User: How does a small helical binder grip a mostly greasy helical surface that also carries charged side chains? The target is protoporphyrinogen IX dehydrogenase [quinone].

Target sequence: MKALVLYSSRDGQTHAIASYIGNAIKEEGECDVMDLQDAGNIDLARYGKVMIGASIRYGHFSPLLDKFVKRHVNLLNAMPSAFFSVNLTARKPEKRTPQTNVYTSKFLLATPWKPTLCNVFAGALRYPRYGWFDRVMIQLIMRMTGGETDSSKEVEYTDWEQVKQFAVDFGKLPVKK

Starting minibinder: MSPKEELYKFMGKQFKKIERLVKEGKLSPEVKEEIAKLLIKIYKIFGKGDSEKNIKKMMKLVKKLEKILNAQ

Predicted complex (target, then binder):
Amino acid sequence: MKALVLYSSRDGQTHAIASYIGNAIKEEGECDVMDLQDAGNIDLARYGKVMIGASIRYGHFSPLLDKFVKRHVNLLNAMPSAFFSVNLTARKPEKRTPQTNVYTSKFLLATPWKPTLCNVFAGALRYPRYGWFDRVMIQLIMRMTGGETDSSKEVEYTDWEQVKQFAVDFGKLPVKK
Amino acid sequence: MSPKEELYKFMGKQFKKIERLVKEGKLSPEVKEEIAKLLIKIYKIFGKGDSEKNIKKMMKLVKKLEKILNAQ
Repeated sequence: MKALVLYSSRDGQTHAIASYIGNAIKEEGECDVMDLQDAGNIDLARYGKVMIGASIRYGHFSPLLDKFVKRHVNLLNAMPSAFFSVNLTARKPEKRTPQTNVYTSKFLLATPWKPTLCNVFAGALRYPRYGWFDRVMIQLIMRMTGGETDSSKEVEYTDWEQVKQFAVDFGKLPVKK
Repeated sequence: MSPKEELYKFMGKQFKKIERLVKEGKLSPEVKEEIAKLLIKIYKIFGKGDSEKNIKKMMKLVKKLEKILNAQ
């Protein structure tokens, strides 16, 4: 049975991480990588393991994440599964675990889904791509929390060795028969 | 002036106040964390859209932000 990697991305970073993981899995097996937006009619029973990656925007995950989990919780809990979150607070190492990242810990406590593996990745700042209000709000938040404030910059905080190791760990999970 | 325009004008005043207080070195790490939490809450509501309900929620939070800033 093949693997599935679903992603919910607003600025492309979660998509890039999901694609990297999917490509790593494809070296040893079959893997589909799909936007969660396009997964409304997916037959999850045809997959042997599943990963869902989601970014935080405006302080929360997309509603599609909870909706997908609610619809598929019995299958998600009956097969090997993984979750990763992507957010800017995880640029700080002390907020880069499922237990120490507030967004991730809140989701895992609230959800009926119990993923086999979980991880938290730092995202990216893409100031030149932001609209006016997004740029101002993000700059102020970064100023209060010690992040980058130069609006001419893009900064990638993602630790790609961390992503690589998560891909290895997910690859080692057995597939449901 | 619409409630949305009033909100953004009021927010702008508070953002200028934040920038001044940062330049003057008047924000403790504790106060910065409190301000950051409020800014994140405001930004979260902004992402939900500009309904009358959301405008009112944001205004309440910006008034709370003003109180914190005026105490500095």

Reply: It has to cover target residues such as F133, M137, L140, I141 and M144, plus Y58 on a loop, while accommodating D134 and R143. The starting design uses its first two helices. Everything said here about structure and binding comes from computation, not experiment.

User: What does F15L/A36I/I42Y do to the binder?

Reply: F15 on helix 1 rests against target V136, M137 and L140; on helix 2, A36 meets target M144 and I42 meets M137. The variant is expected to be a far weaker binder. It has no reliable modelled placement, so contacts cannot identify the cause.

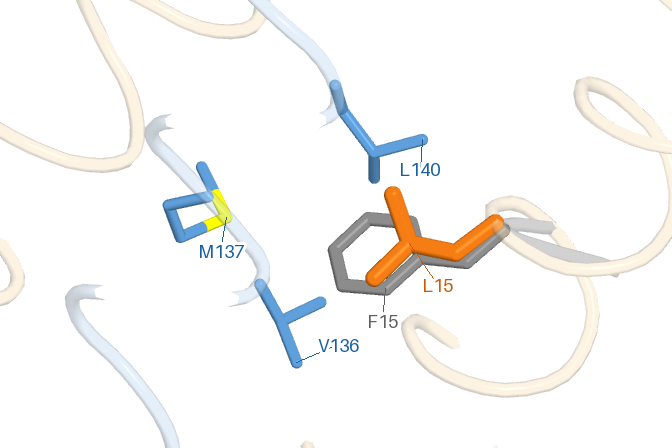
F15L is overlaid on the starting pose near target V136, M137 and L140, with the old side chain gray, the new one orange and target residues blue. Throughout, dashed lines are the polar contacts of just the one model drawn; the discussion ignores those that don't recur across predictions.

User: And K44S/F46Y?

Reply: Both helix 2 residues touch target Y58, and F46 also meets F133. The pair is predicted to improve binding and becomes the current lead. S44 hydrogen-bonds to the Y58 backbone, while Y46 keeps both aromatic partners. A short hydroxyl side chain may suit that loop, though neither mutation is isolated.

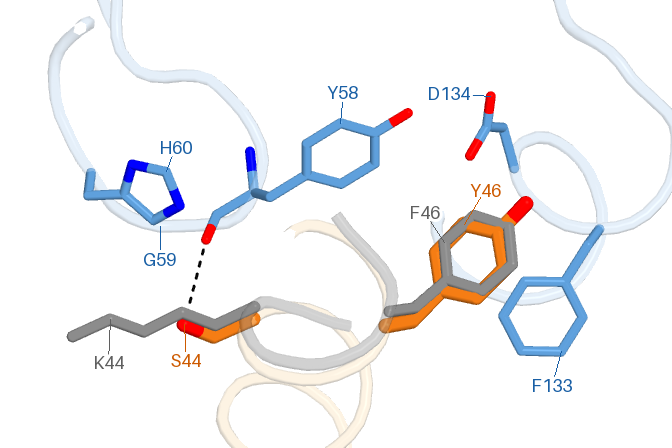
K44S/F46Y is shown beside target Y58, H60, F133 and D134.

User: How about K32E/A36M/Y46S?

Reply: Along helix 2, K32 lies against target M144, A36 grazes M144 and T145, and Y46 meets Y58 and F133. This variant underperforms badly in silico. E32 keeps M144, M36 covers target I141, M144 and T145, and binder Y8 gains W132. However, S46 loses Y58 and binder I40 loses I141. The missing ring is a plausible cause.

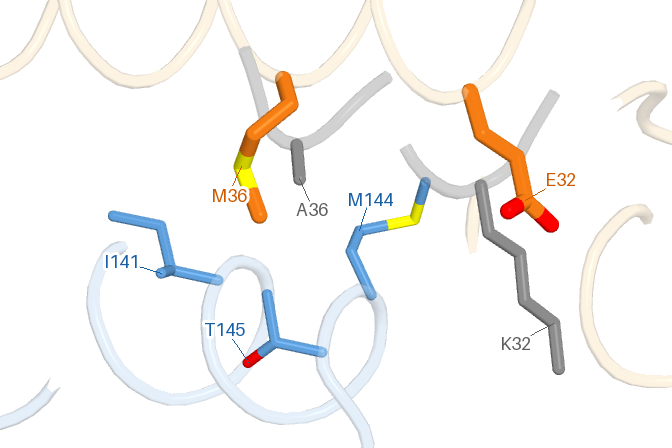
K32E/A36M appears with target I141, M144 and T145.

User: What happens with K9A/Y43F/K56R?

Reply: K9 on helix 1 and K56 on helix 3 make no lasting target contact. Y43 on helix 2 sits among target Y58, D134, M137 and I138, hydrogen-bonding to D134. Predicted binding is essentially unchanged, so the lead stays. F43 loses the bond but keeps those neighbors and adds F133, suggesting that the ring matters more than its hydroxyl.

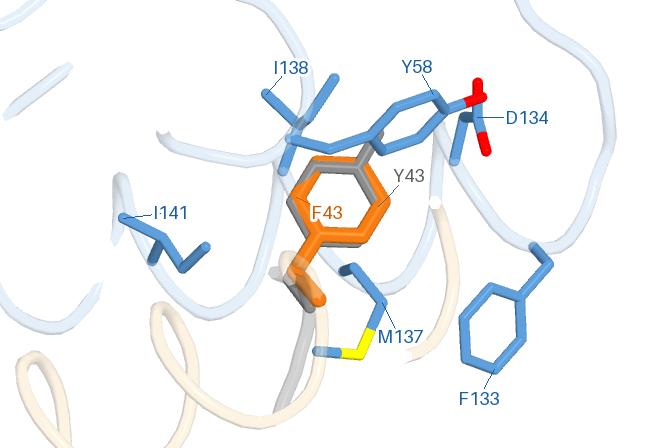
Y43F is drawn among target Y58, F133, D134, M137 and I138.

User: And I35R/G47S?

Reply: On helix 2, I35 leans on target M144 and G47 skims Y58. The mutations are predicted to impair binding severely, and no dependable pose emerges. A charge at a hydrophobic contact could be costly, but that is conjecture.

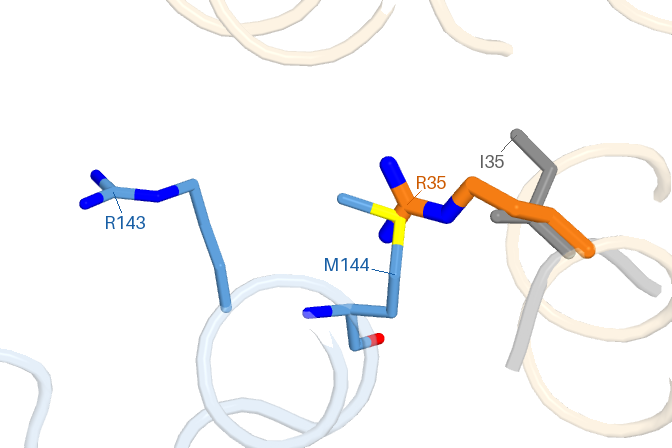
I35R is superimposed on the lead's pose near target R143 and M144.

User: What about Y46L alone?

Reply: Y46 spans target Y58 and F133. With leucine, the design is expected to be a much weaker binder. L46 retains only F133, and binder Y8 loses its own contact with that residue. Hydrophobicity alone seems insufficient: phenylalanine and tyrosine reach Y58, whereas leucine and serine do not.

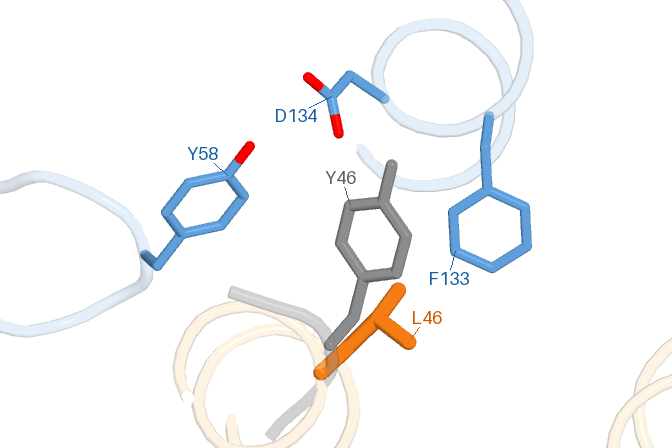
Y46L is shown with target Y58, F133 and D134.

User: What does F15K do?

Reply: F15 contacts target V136, M137 and L140. The lysine variant outperforms the current lead in silico and replaces it. K15 keeps V136 and L140, presumably through its hydrocarbon stem. Binder Y8 gains target W132, M11 gains M137, and I18 shifts from M144 to L140, although S44 loses its hydrogen bond. Removing the bulky ring may let helix 1 settle more favorably.

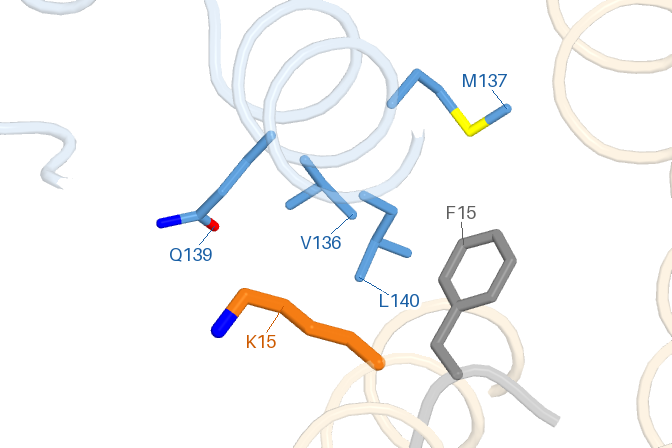
F15K appears beside target V136, M137, Q139 and L140.

User: How does E19V/G47I fare?

Reply: E19 on helix 1 only brushes target Q139 and R143, as G47 does Y58. The variant underperforms in silico. V19 has no stable partner, I47 reaches target R57 and H60, and Y58 contacts binder I40 while losing Y46. Bulk at position 47 may disturb the neighboring aromatic contact.

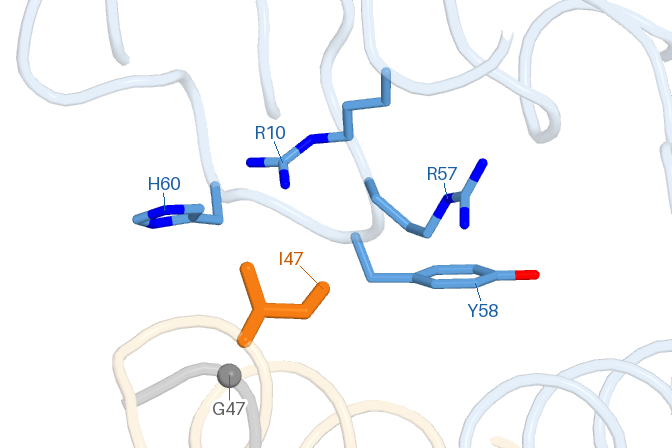
G47I is drawn near target R10, R57, Y58 and H60.

User: And I18V/A36L/Y43F?

Reply: I18 on helix 1 touches target L140, A36 touches M144, and Y43 meets Y58, M137 and I138 while bonding to D134. This is expected to be a stronger binder, and all three mutations carry forward. V18 and F43 keep their neighbors, minus the hydrogen bond, while L36 spans target I141, M144 and T145. Binder I42 gains F133, though binder L27 and I40 lose contacts. Leucine's wider coverage may explain the gain, but its share is not isolated.

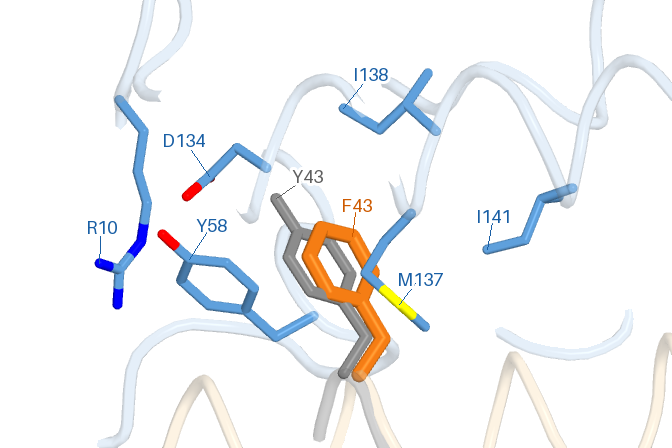
Y43F is shown amid target Y58, D134, M137, I138 and I141.

User: What about G12M/E19L?

Reply: On helix 1, G12 grazes target W132, and E19 now forms a salt bridge with R143. The pair is predicted to impair binding. M12 hardly reaches target V136, and L19 touches R143 without pairing its charge. Binder K15 trades V136 for a hydrogen bond to target Q139, while binder M11 and I42 lose F133. Lost packing and the missing salt bridge could both contribute.

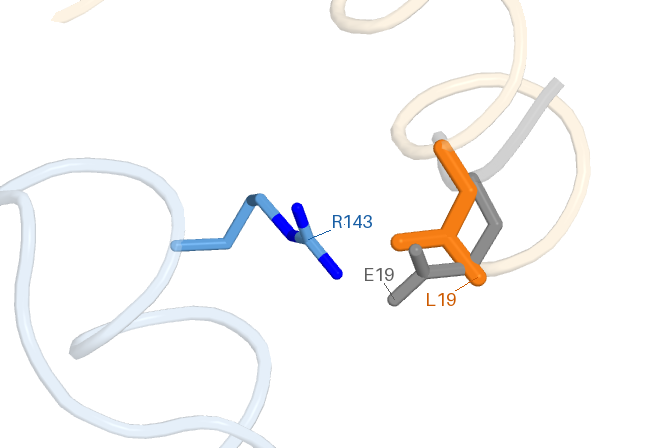
E19L appears opposite target R143.

User: And E19F/I35M/S44K?

Reply: E19 pairs with target R143, I35 meets M144, and S44 lightly touches Y58 and H60. The variant performs about equally in silico and is not kept. F19 lies against target Q139, R143 and T149, M35 keeps M144, and K44 meets G59. Broader packing might offset the lost salt bridge and the loss of a hydrogen bond from binder Y46 to target D134.

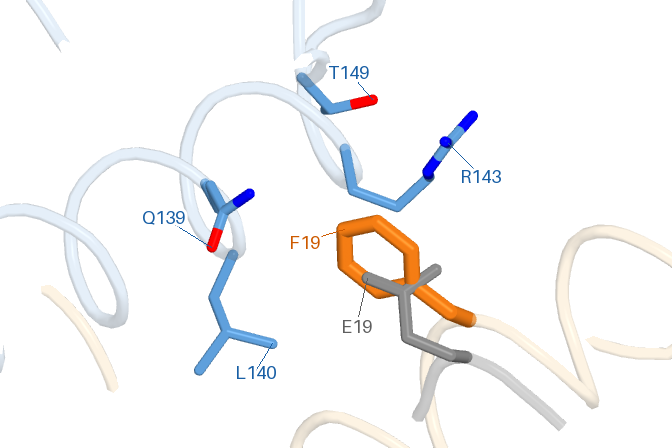
E19F is drawn with target Q139, L140, R143 and T149.

User: What does F43N/G47S do?

Reply: F43 nestles among target Y58, D134, M137 and I138, while G47 skims Y58. A far weaker binder is expected. N43 keeps only Y58 and M137, and S47 has no steady partner. Binder M11 loses target F133, and Y46 loses its bond to D134. A small polar amide probably cannot replace the ring, although G47S may contribute.

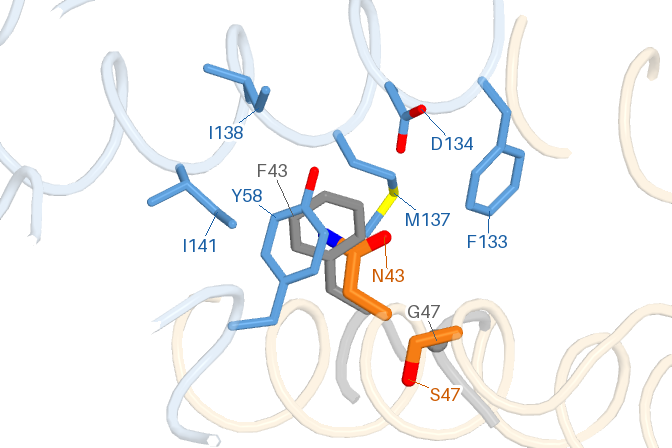
F43N/G47S is shown near target Y58, D134, M137 and I138.

User: How about Y8E?

Reply: Y8 on helix 1 contacts target W132 and F133. Predicted binding holds about level, and the lead stays. E8 keeps only W132, and binder Y46 loses its bond to target D134, so neither this ring nor that bond appears essential.

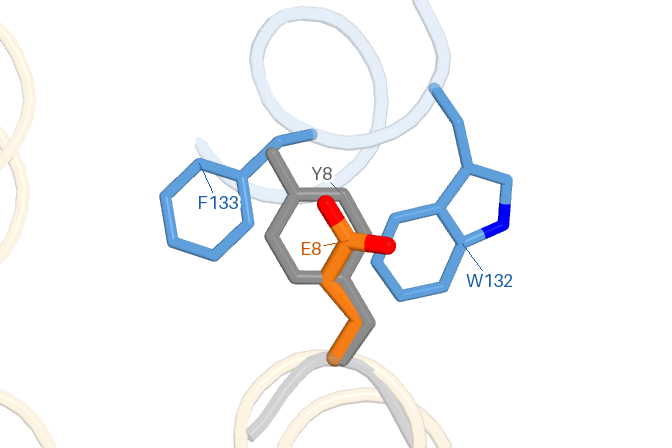
Y8E appears beside target W132 and F133.

User: And V18I?

Reply: V18 rests on target L140. Restoring isoleucine makes no clear difference in silico, so valine remains. I18 touches the same residue, suggesting that either branched side chain serves.

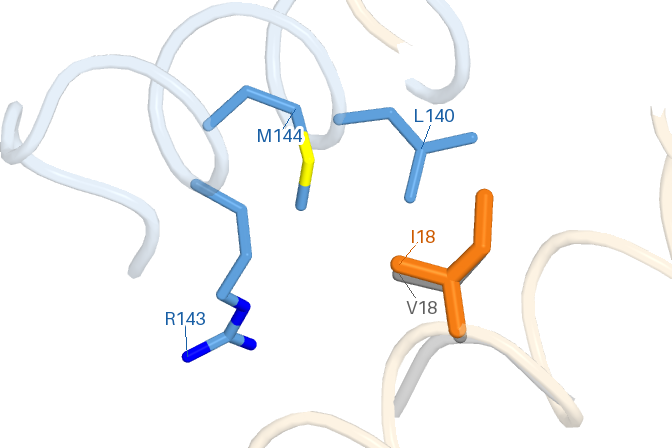
V18I is drawn with target L140, R143 and M144.

User: What happens with K15F/L36A?

Reply: K15 lies along target V136 and L140, and L36 covers I141, M144 and T145. Reverting both is predicted to impair binding greatly. F15 regains target M137, but A36 holds only M144. Binder Y8, M11 and V18 lose W132, M137 and L140 respectively, with V18 moving to M144. This largely reverses the rearrangement seen with F15K, and reduced coverage at position 36 probably adds to the cost.

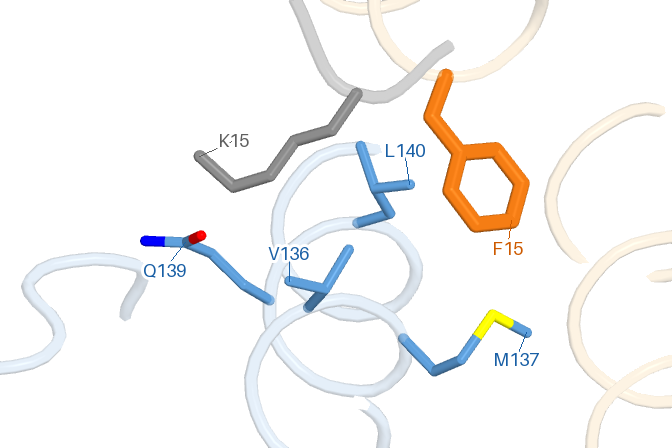
K15F is shown against target V136, M137, Q139 and L140.

User: Which design comes out best overall?

Reply: The one carrying F15K/I18V/A36L/Y43F/K44S/F46Y. It has a confidently modelled interface and is expected to be a far stronger binder than the start.

Final sequence: MSPKEELYKFMGKQKKKVERLVKEGKLSPEVKEEILKLLIKIFSIYGKGDSEKNIKKMMKLVKKLEKILNAQ

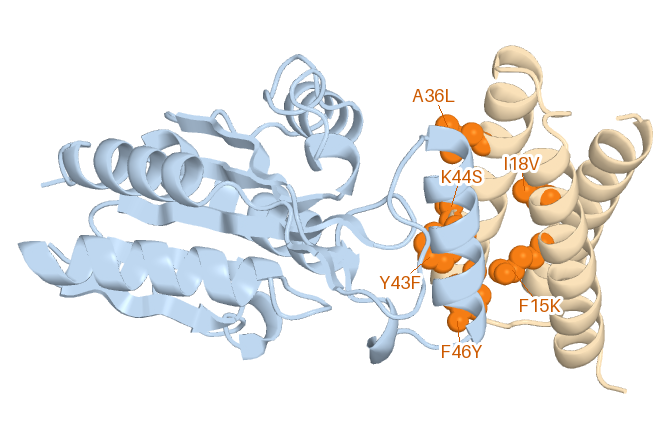
The whole complex shows the target in pale blue, the binder in pale orange and the mutated side chains as orange spheres.

User: So what does this target want from a binder?

Reply: The predictions favor aromatic rings at binder positions 43 and 46, against target Y58 and the surface from F133 to I138. Hydrophobic I35, L36, L39 and I42 extend helix 2's coverage as far as target M144 and T145. On helix 1, they favor lysine over phenylalanine at 15, with M11 against target F133 and M137, and valine or isoleucine at 18 against L140. Glutamate at 19 pairs with target R143, though a variant with phenylalanine there does about as well.

They disfavor losing the ring at 46, and probably at 43. Arginine at 35 and replacements for glycine at 47 also merit caution, although these appear only alongside other mutations.